A binder for this site on thymidine kinase, a protein sequence from a viral metagenome, has to cover a greasy patch while accommodating the polar groups around it. Aliphatic, aromatic and methionine side chains lie beside exposed backbone, a histidine and several carboxylates, and any polar group that loses its water needs a new partner.

The target sequence: MSDTRISLILGCMYSGKSTELVRQVSRYKAIGIQTIIINSERDTRTGLSVSTHSGKTVGAIKLTQLMHFAKMDIFFDYSVIAIDEGHFFNDLLEFIKYAEPYNKIIIISGLDGDYKREPIGDILKVIPFCDDVVKLKALDMVDKDGSEAIFSKRIVESDEQFLVGAQESYIAVSRKNYIN

The starting minibinder, 64 residues long: MSERDRDDDAIWERLNEEIAELARVIIDGLRAGGSDEDADRREDGISLLALLLDLRARYRQEQQ

Nothing was tested at the bench, and all structures and effects on binding are computed predictions.

At the start, the binder's second helix laid Leu48, Leu51, Leu52 and Leu55 across target Ile61, Leu63, His68, Phe69, Met72 and Ile74. Binder Asp44 hydrogen-bonded to target Thr64, Gln65 and His68. From the binder's first helix, Glu18 reached the backbone of target Asp73, and Arg14 formed a salt bridge with target Asp77. Each variant was made from, and compared with, the best design so far, called the template.

## Variant 1: position 11

Ile11Arg was expected to enhance affinity. In the binder's first helix, Ile11 had made no lasting contact, whereas the arginine just reached target Asp77. A positive charge near that carboxylate may have helped, as may replacing an unused hydrophobic side chain, but the contact was too marginal to settle the cause. Arg11 entered the template.

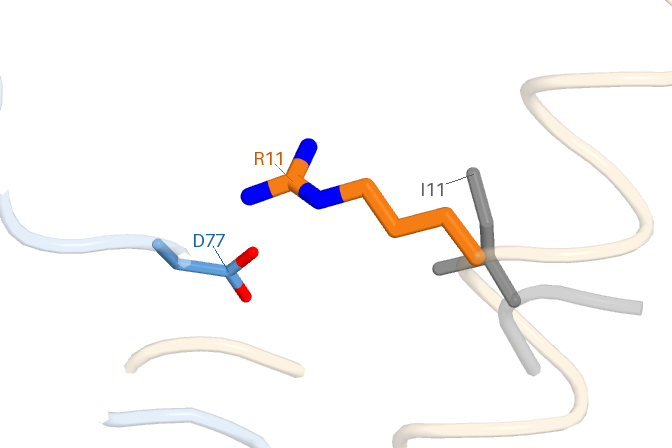
Ile11Arg near target Asp77, with the old side chain gray, the new one orange and target residues blue. Only one of the repeated predictions is pictured each time, with dashes for its possible hydrogen bonds; only those that persist from model to model count as bonds in the text.

## Variant 2: positions 48 and 51

Leu48Ser + Leu51His was predicted to be strongly deleterious, and the binder could no longer be placed reliably. Leu48 had nestled among target Leu63, His68, Phe69 and Met72, while Leu51 lay against target Gly59 and Ile61. Serine is too small to fill a leucine's space, and histidine brings polar nitrogens to a nonpolar surface. Either could have undermined the hydrophobic center. Both leucines stayed.

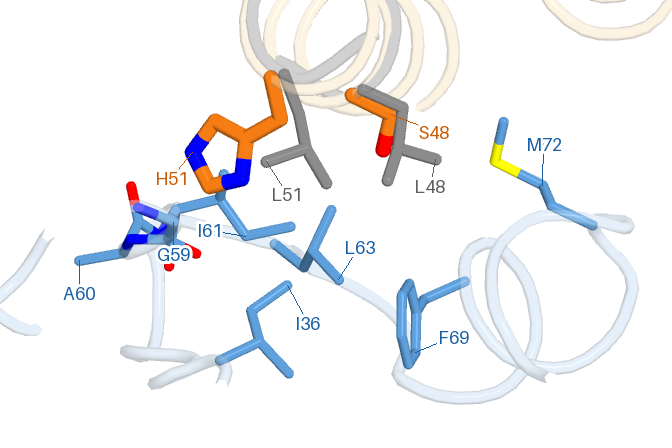
Leu48Ser + Leu51His laid onto the template's pose, with target Ile61, Leu63, Phe69 and Met72.

## Variant 3: position 37

Glu37Ala was predicted to be neutral. Neither side chain at this position in the binder's second helix engaged the target, so removing the charge presumably had little to affect. The template kept Glu37.

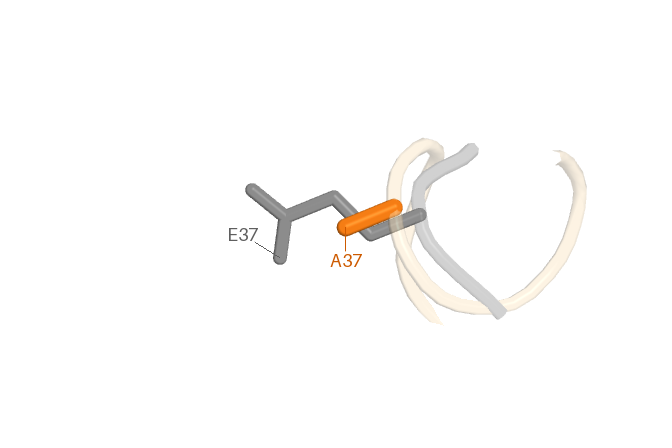
Glu37Ala, with no target residue close enough to be drawn.

## Variant 4: positions 29 and 58

With Gly29Ala + Arg58Glu, the modelled interface improved. The contacts did not explain why: binder position 29 stayed clear of the target, and the glutamate gave up the contact that binder Arg58 had made with target Val58. Alanine generally stabilizes a helix relative to glycine, and the charge reversal could also have mattered, but neither was tested alone. Both mutations were carried forward.

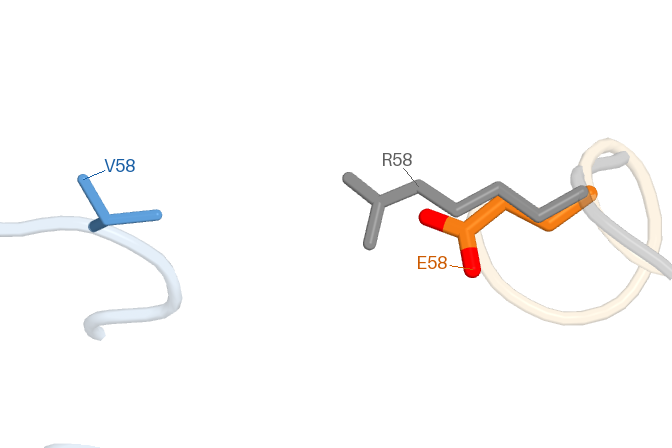
Binder Arg58Glu beside target Val58.

## Variant 5: positions 55 and 63

Leu55Thr + Gln63Leu left predicted affinity about where it was. Binder Leu55 had only grazed target Gln34, Ile74 and Tyr78, and the shorter threonine settled against Ile74. Binder position 63 made no sustained contact in either form. This edge of the patch apparently did not require a large hydrophobic residue. The template was unchanged.

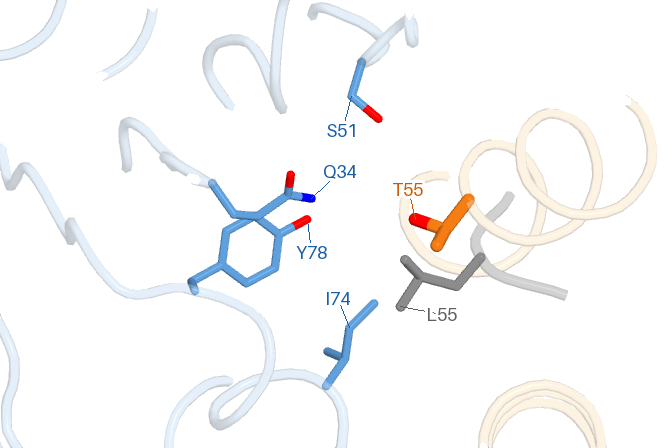
Leu55Thr among target Gln34, Ser51, Ile74 and Tyr78.

## Variant 6: positions 18 and 40

Glu18Asp + Asp40Lys was computed to be unfavorable. Binder Glu18 had rested on target Met72 and Asp73 and hydrogen-bonded to the backbone of Asp73 and Ile74. Aspartate, a methylene shorter, lost those interactions yet remained near the like charge of Asp73. Binder Lys40 kept the contact with target Thr64 and added Gln65. Elsewhere, binder Leu22 gained contact with target Met72, while binder Leu51 lost target Ile74. Repulsion without compensating hydrogen bonds is a plausible cause, although the lysine may have contributed. Neither mutation was kept.

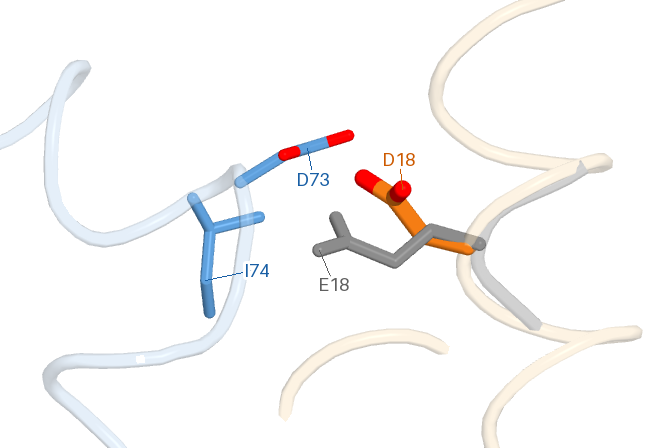
Glu18Asp near target Asp73 and Ile74, with the old binder laid onto the new pose.

## Variant 7: positions 43 and 51

For Glu43Gln + Leu51Met, the computed effect was negligible. Binder Glu43 had sat near the like charge of target Glu41, and glutamine replaced that repulsion with a hydrogen bond. Binder Met51 retained target Ile61 but exchanged Ile74 for Phe69. Both substitutions may have been mild, or a gain at one may have offset a loss at the other. The template stood.

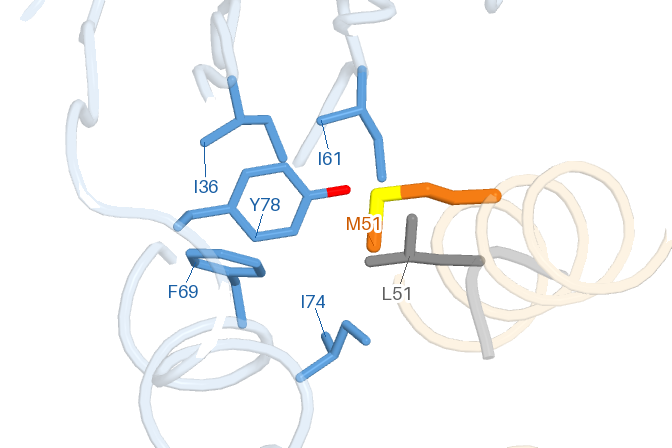
Leu51Met with target Ile36, Ile61, Phe69, Ile74 and Tyr78.

## Variant 8: positions 22 and 51

Leu22Lys + Leu51Asn was expected to reduce affinity sharply, and no dependable binding mode emerged. Binder Leu22 had only brushed target Met72, but Leu51 had rested on target Ile61 and Ile74, which offer an amide little in exchange for its water. Both variants with a polar residue at 51 had now lost a defined pose, whereas methionine was tolerated. That suggested a need for hydrophobicity, though each carried a second mutation. The pair was discarded.

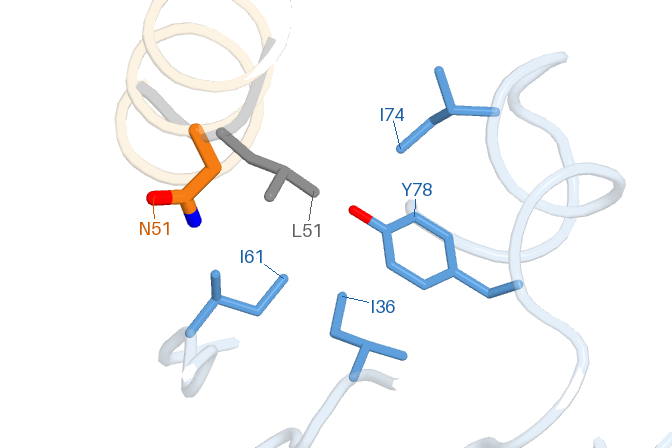
Leu51Asn laid onto the template's pose, with target Ile36, Ile61, Ile74 and Tyr78.

## Variant 9: positions 42 and 55

Arg42Val + Leu55Thr was predicted to be beneficial. Binder Thr55 again traded leucine's glancing contacts for a firmer one with target Ile74, while position 42 stayed off the interface. The same threonine had brought no gain alongside Gln63Leu, so its contact was not a sufficient explanation. Val42 may have acted indirectly, or the combination may have mattered. Both joined the template.

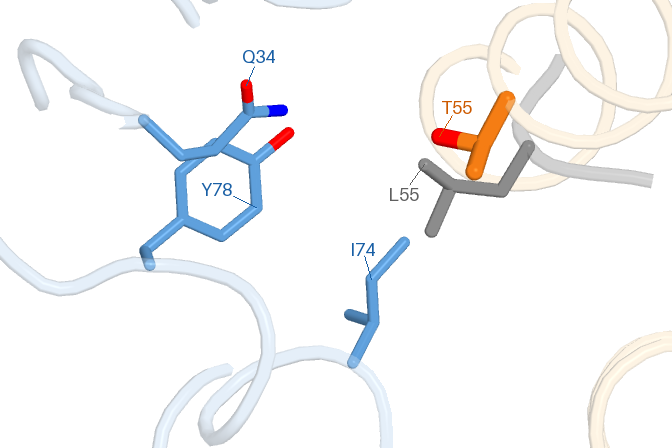
Leu55Thr beside target Gln34, Ile74 and Tyr78.

## Variant 10: positions 11 and 40

The modelled interface held steady with Arg11Pro + Asp40Asn. Proline lost the binder's faint contact with target Asp77, and binder Asn40 lay against target Thr64 as the aspartate had. Neither charge appeared essential in this template, which cautions against attributing the earlier gain from Arg11 to an ion pair. Neither mutation was adopted.

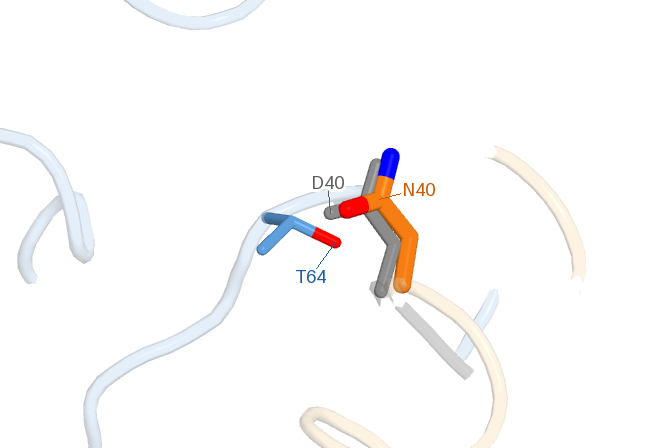
Asp40Asn against target Thr64.

## Variant 11: positions 11 and 44

With Arg11Lys + Asp44Asn, the modelled interface deteriorated. Binder Asp44 had hydrogen-bonded to the backbone of target Thr64 and Gln65 and to the side chains of Thr64 and His68. Asparagine kept most of this but lost the Gln65 bond, and binder Asp40 slipped off Thr64. A carboxylate accepts hydrogen bonds through both oxygens, whereas an amide turns one of those sites into a donor. Lys11 made no stable contact, but since even proline had been tolerated there, Asn44 was the likelier cause. The template was retained.

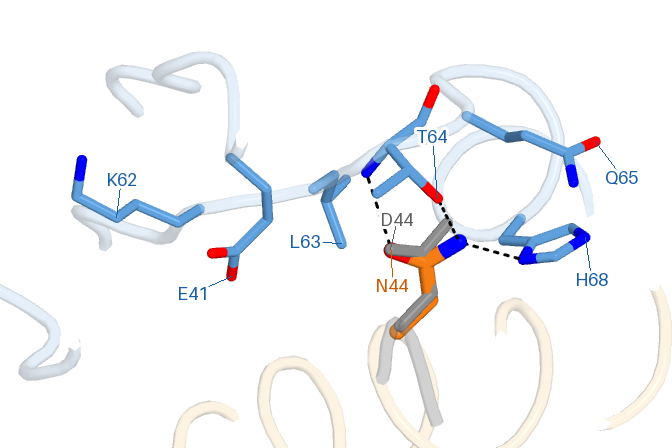
Asp44Asn near target Leu63, Thr64, Gln65 and His68.

## Variant 12: positions 38 and 43

Asp38Ala + Glu43Ala was computed to make no real difference. Binder position 38 had no partner before or after, and Ala43 removed the like-charge encounter with target Glu41. As with glutamine at 43, relieving that repulsion brought no net gain, perhaps because water already screened it. Both acids stayed.

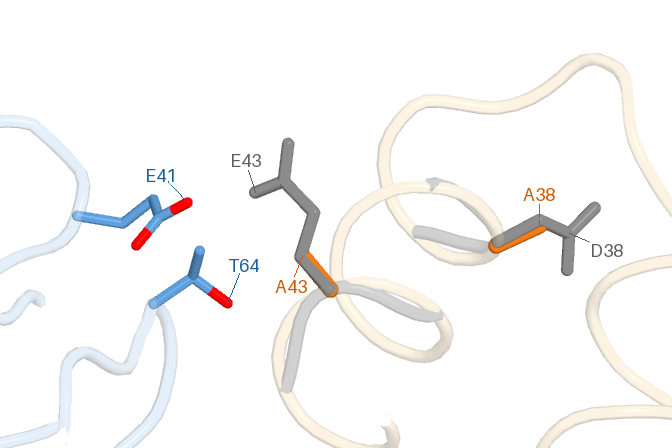
Asp38Ala + Glu43Ala with target Glu41 and Thr64.

## Variant 13: positions 7 and 61

Predicted affinity scarcely moved with Asp7Arg + Gln61Arg. These positions lay toward opposite ends of the binder, and neither the old nor the new side chains held on to the target. Extra positive charge without a partner seemed to offer nothing, and the template remained as it was.

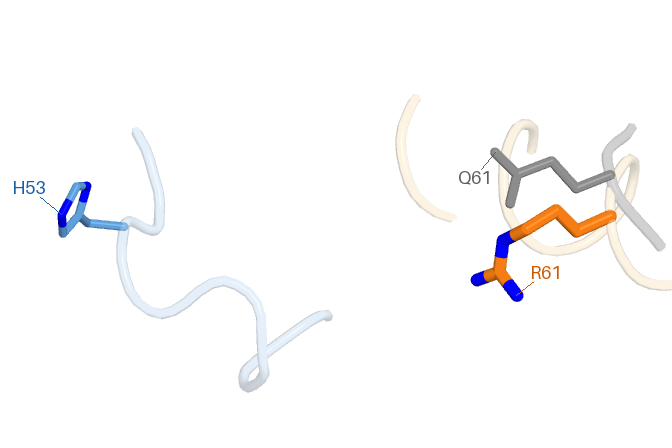
Gln61Arg near target His53.

## Variant 14: positions 44 and 52

Asp44Phe + Leu52Met was computed to be highly unfavorable, leaving the binder's placement uncertain. A phenyl ring cannot make the hydrogen bonds of binder Asp44 and would probably crowd target Thr64 and His68. Replacing binder Leu52, which had covered target Met72 and Ile74, with methionine was chemically milder. Suspicion therefore fell on position 44, although the two were not separated. Neither was carried forward.

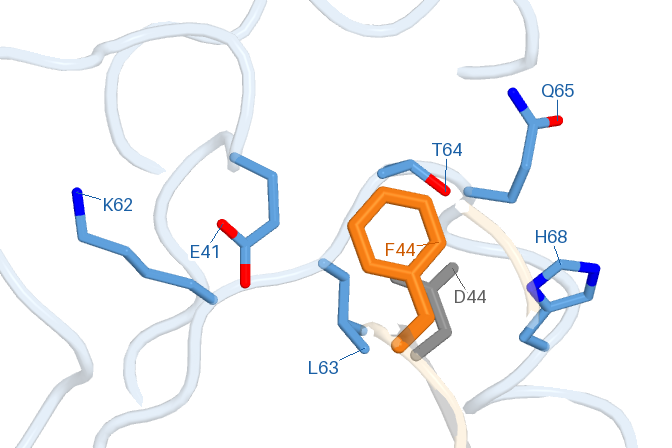
Asp44Phe laid onto the template's pose, near target Leu63, Thr64, Gln65 and His68.

## Variant 15: position 22

Leu22Met had no appreciable predicted effect. The longer methionine turned the binder's light touch on target Met72 into fuller contact, but its greater flexibility may have cancelled any benefit. The template kept Leu22.

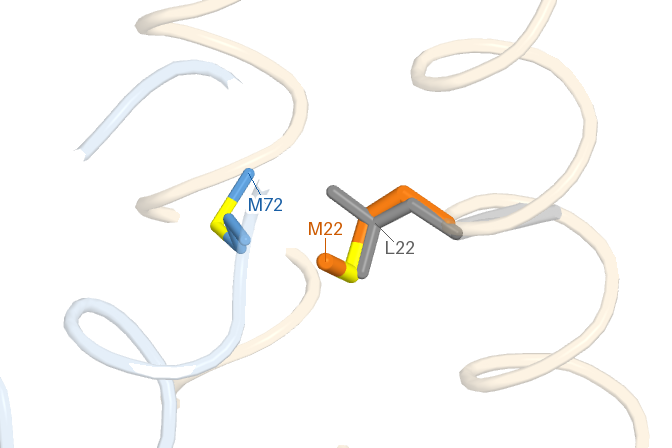
Leu22Met beside target Met72.

## Variant 16: positions 41 and 58

Arg41His + Glu58Tyr was expected to reduce affinity. Binder His41 still lay against target His68, though without arginine's reach or dependable charge. Binder Glu58 had skimmed the target loop at Thr52, His53 and Ser54, whereas tyrosine leaned on Lys56. Losing an acid near that lysine might have been costly, but the contacts did not single out either mutation. Both were dropped.

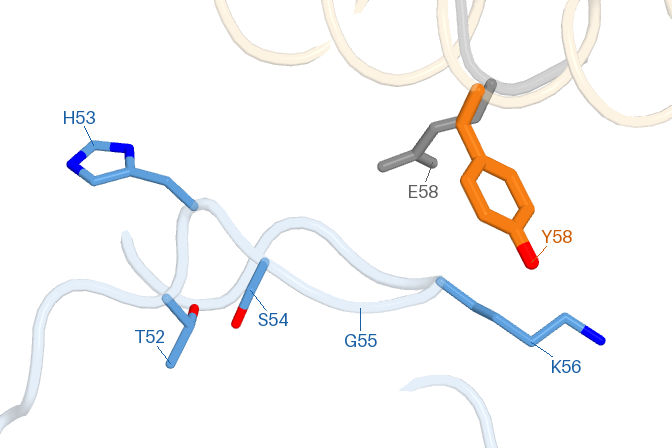
Glu58Tyr beside the target segment from Thr52 to Lys56.

## The final design

The best design overall was variant 9, carrying Ile11Arg + Gly29Ala + Arg42Val + Leu55Thr + Arg58Glu. Its modelled interface was confidently placed and greatly improved over the start.

Its sequence: MSERDRDDDARWERLNEEIAELARVIIDALRAGGSDEDADRVEDGISLLALLLDTRAEYRQEQQ

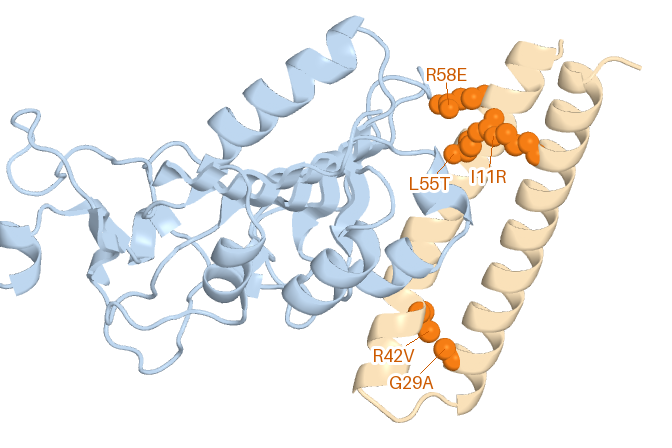
The final complex, with the target pale blue, the binder pale orange and side chains that differ from the start as orange spheres.

## What this target wants

The predictions favor a hydrophobic stripe on the binder's second helix: Leu48 against target Leu63, His68, Phe69 and Met72, Leu51 against Ile61 and Tyr78, and Leu52 against Met72 and Ile74. Methionine appears acceptable at 51, and threonine suffices at 55.

Beside that stripe, they favor a short carboxylate at binder position 44 for target Thr64, Gln65 and His68, and a glutamate at binder position 18, long enough to reach the backbone of target Asp73 and Ile74. Binder Ser47 adds a bond to the backbone of target Lys62, while binder Asp40 and Arg41 flank target Thr64 and His68.

They argue against polar residues at binder positions 48 and 51, an amide or aromatic ring at 44, a shorter acid at 18, and combining His41 with Tyr58, though all of this is inferred from paired mutations. The predicted gains came at or beyond the rim, with the central residues left intact.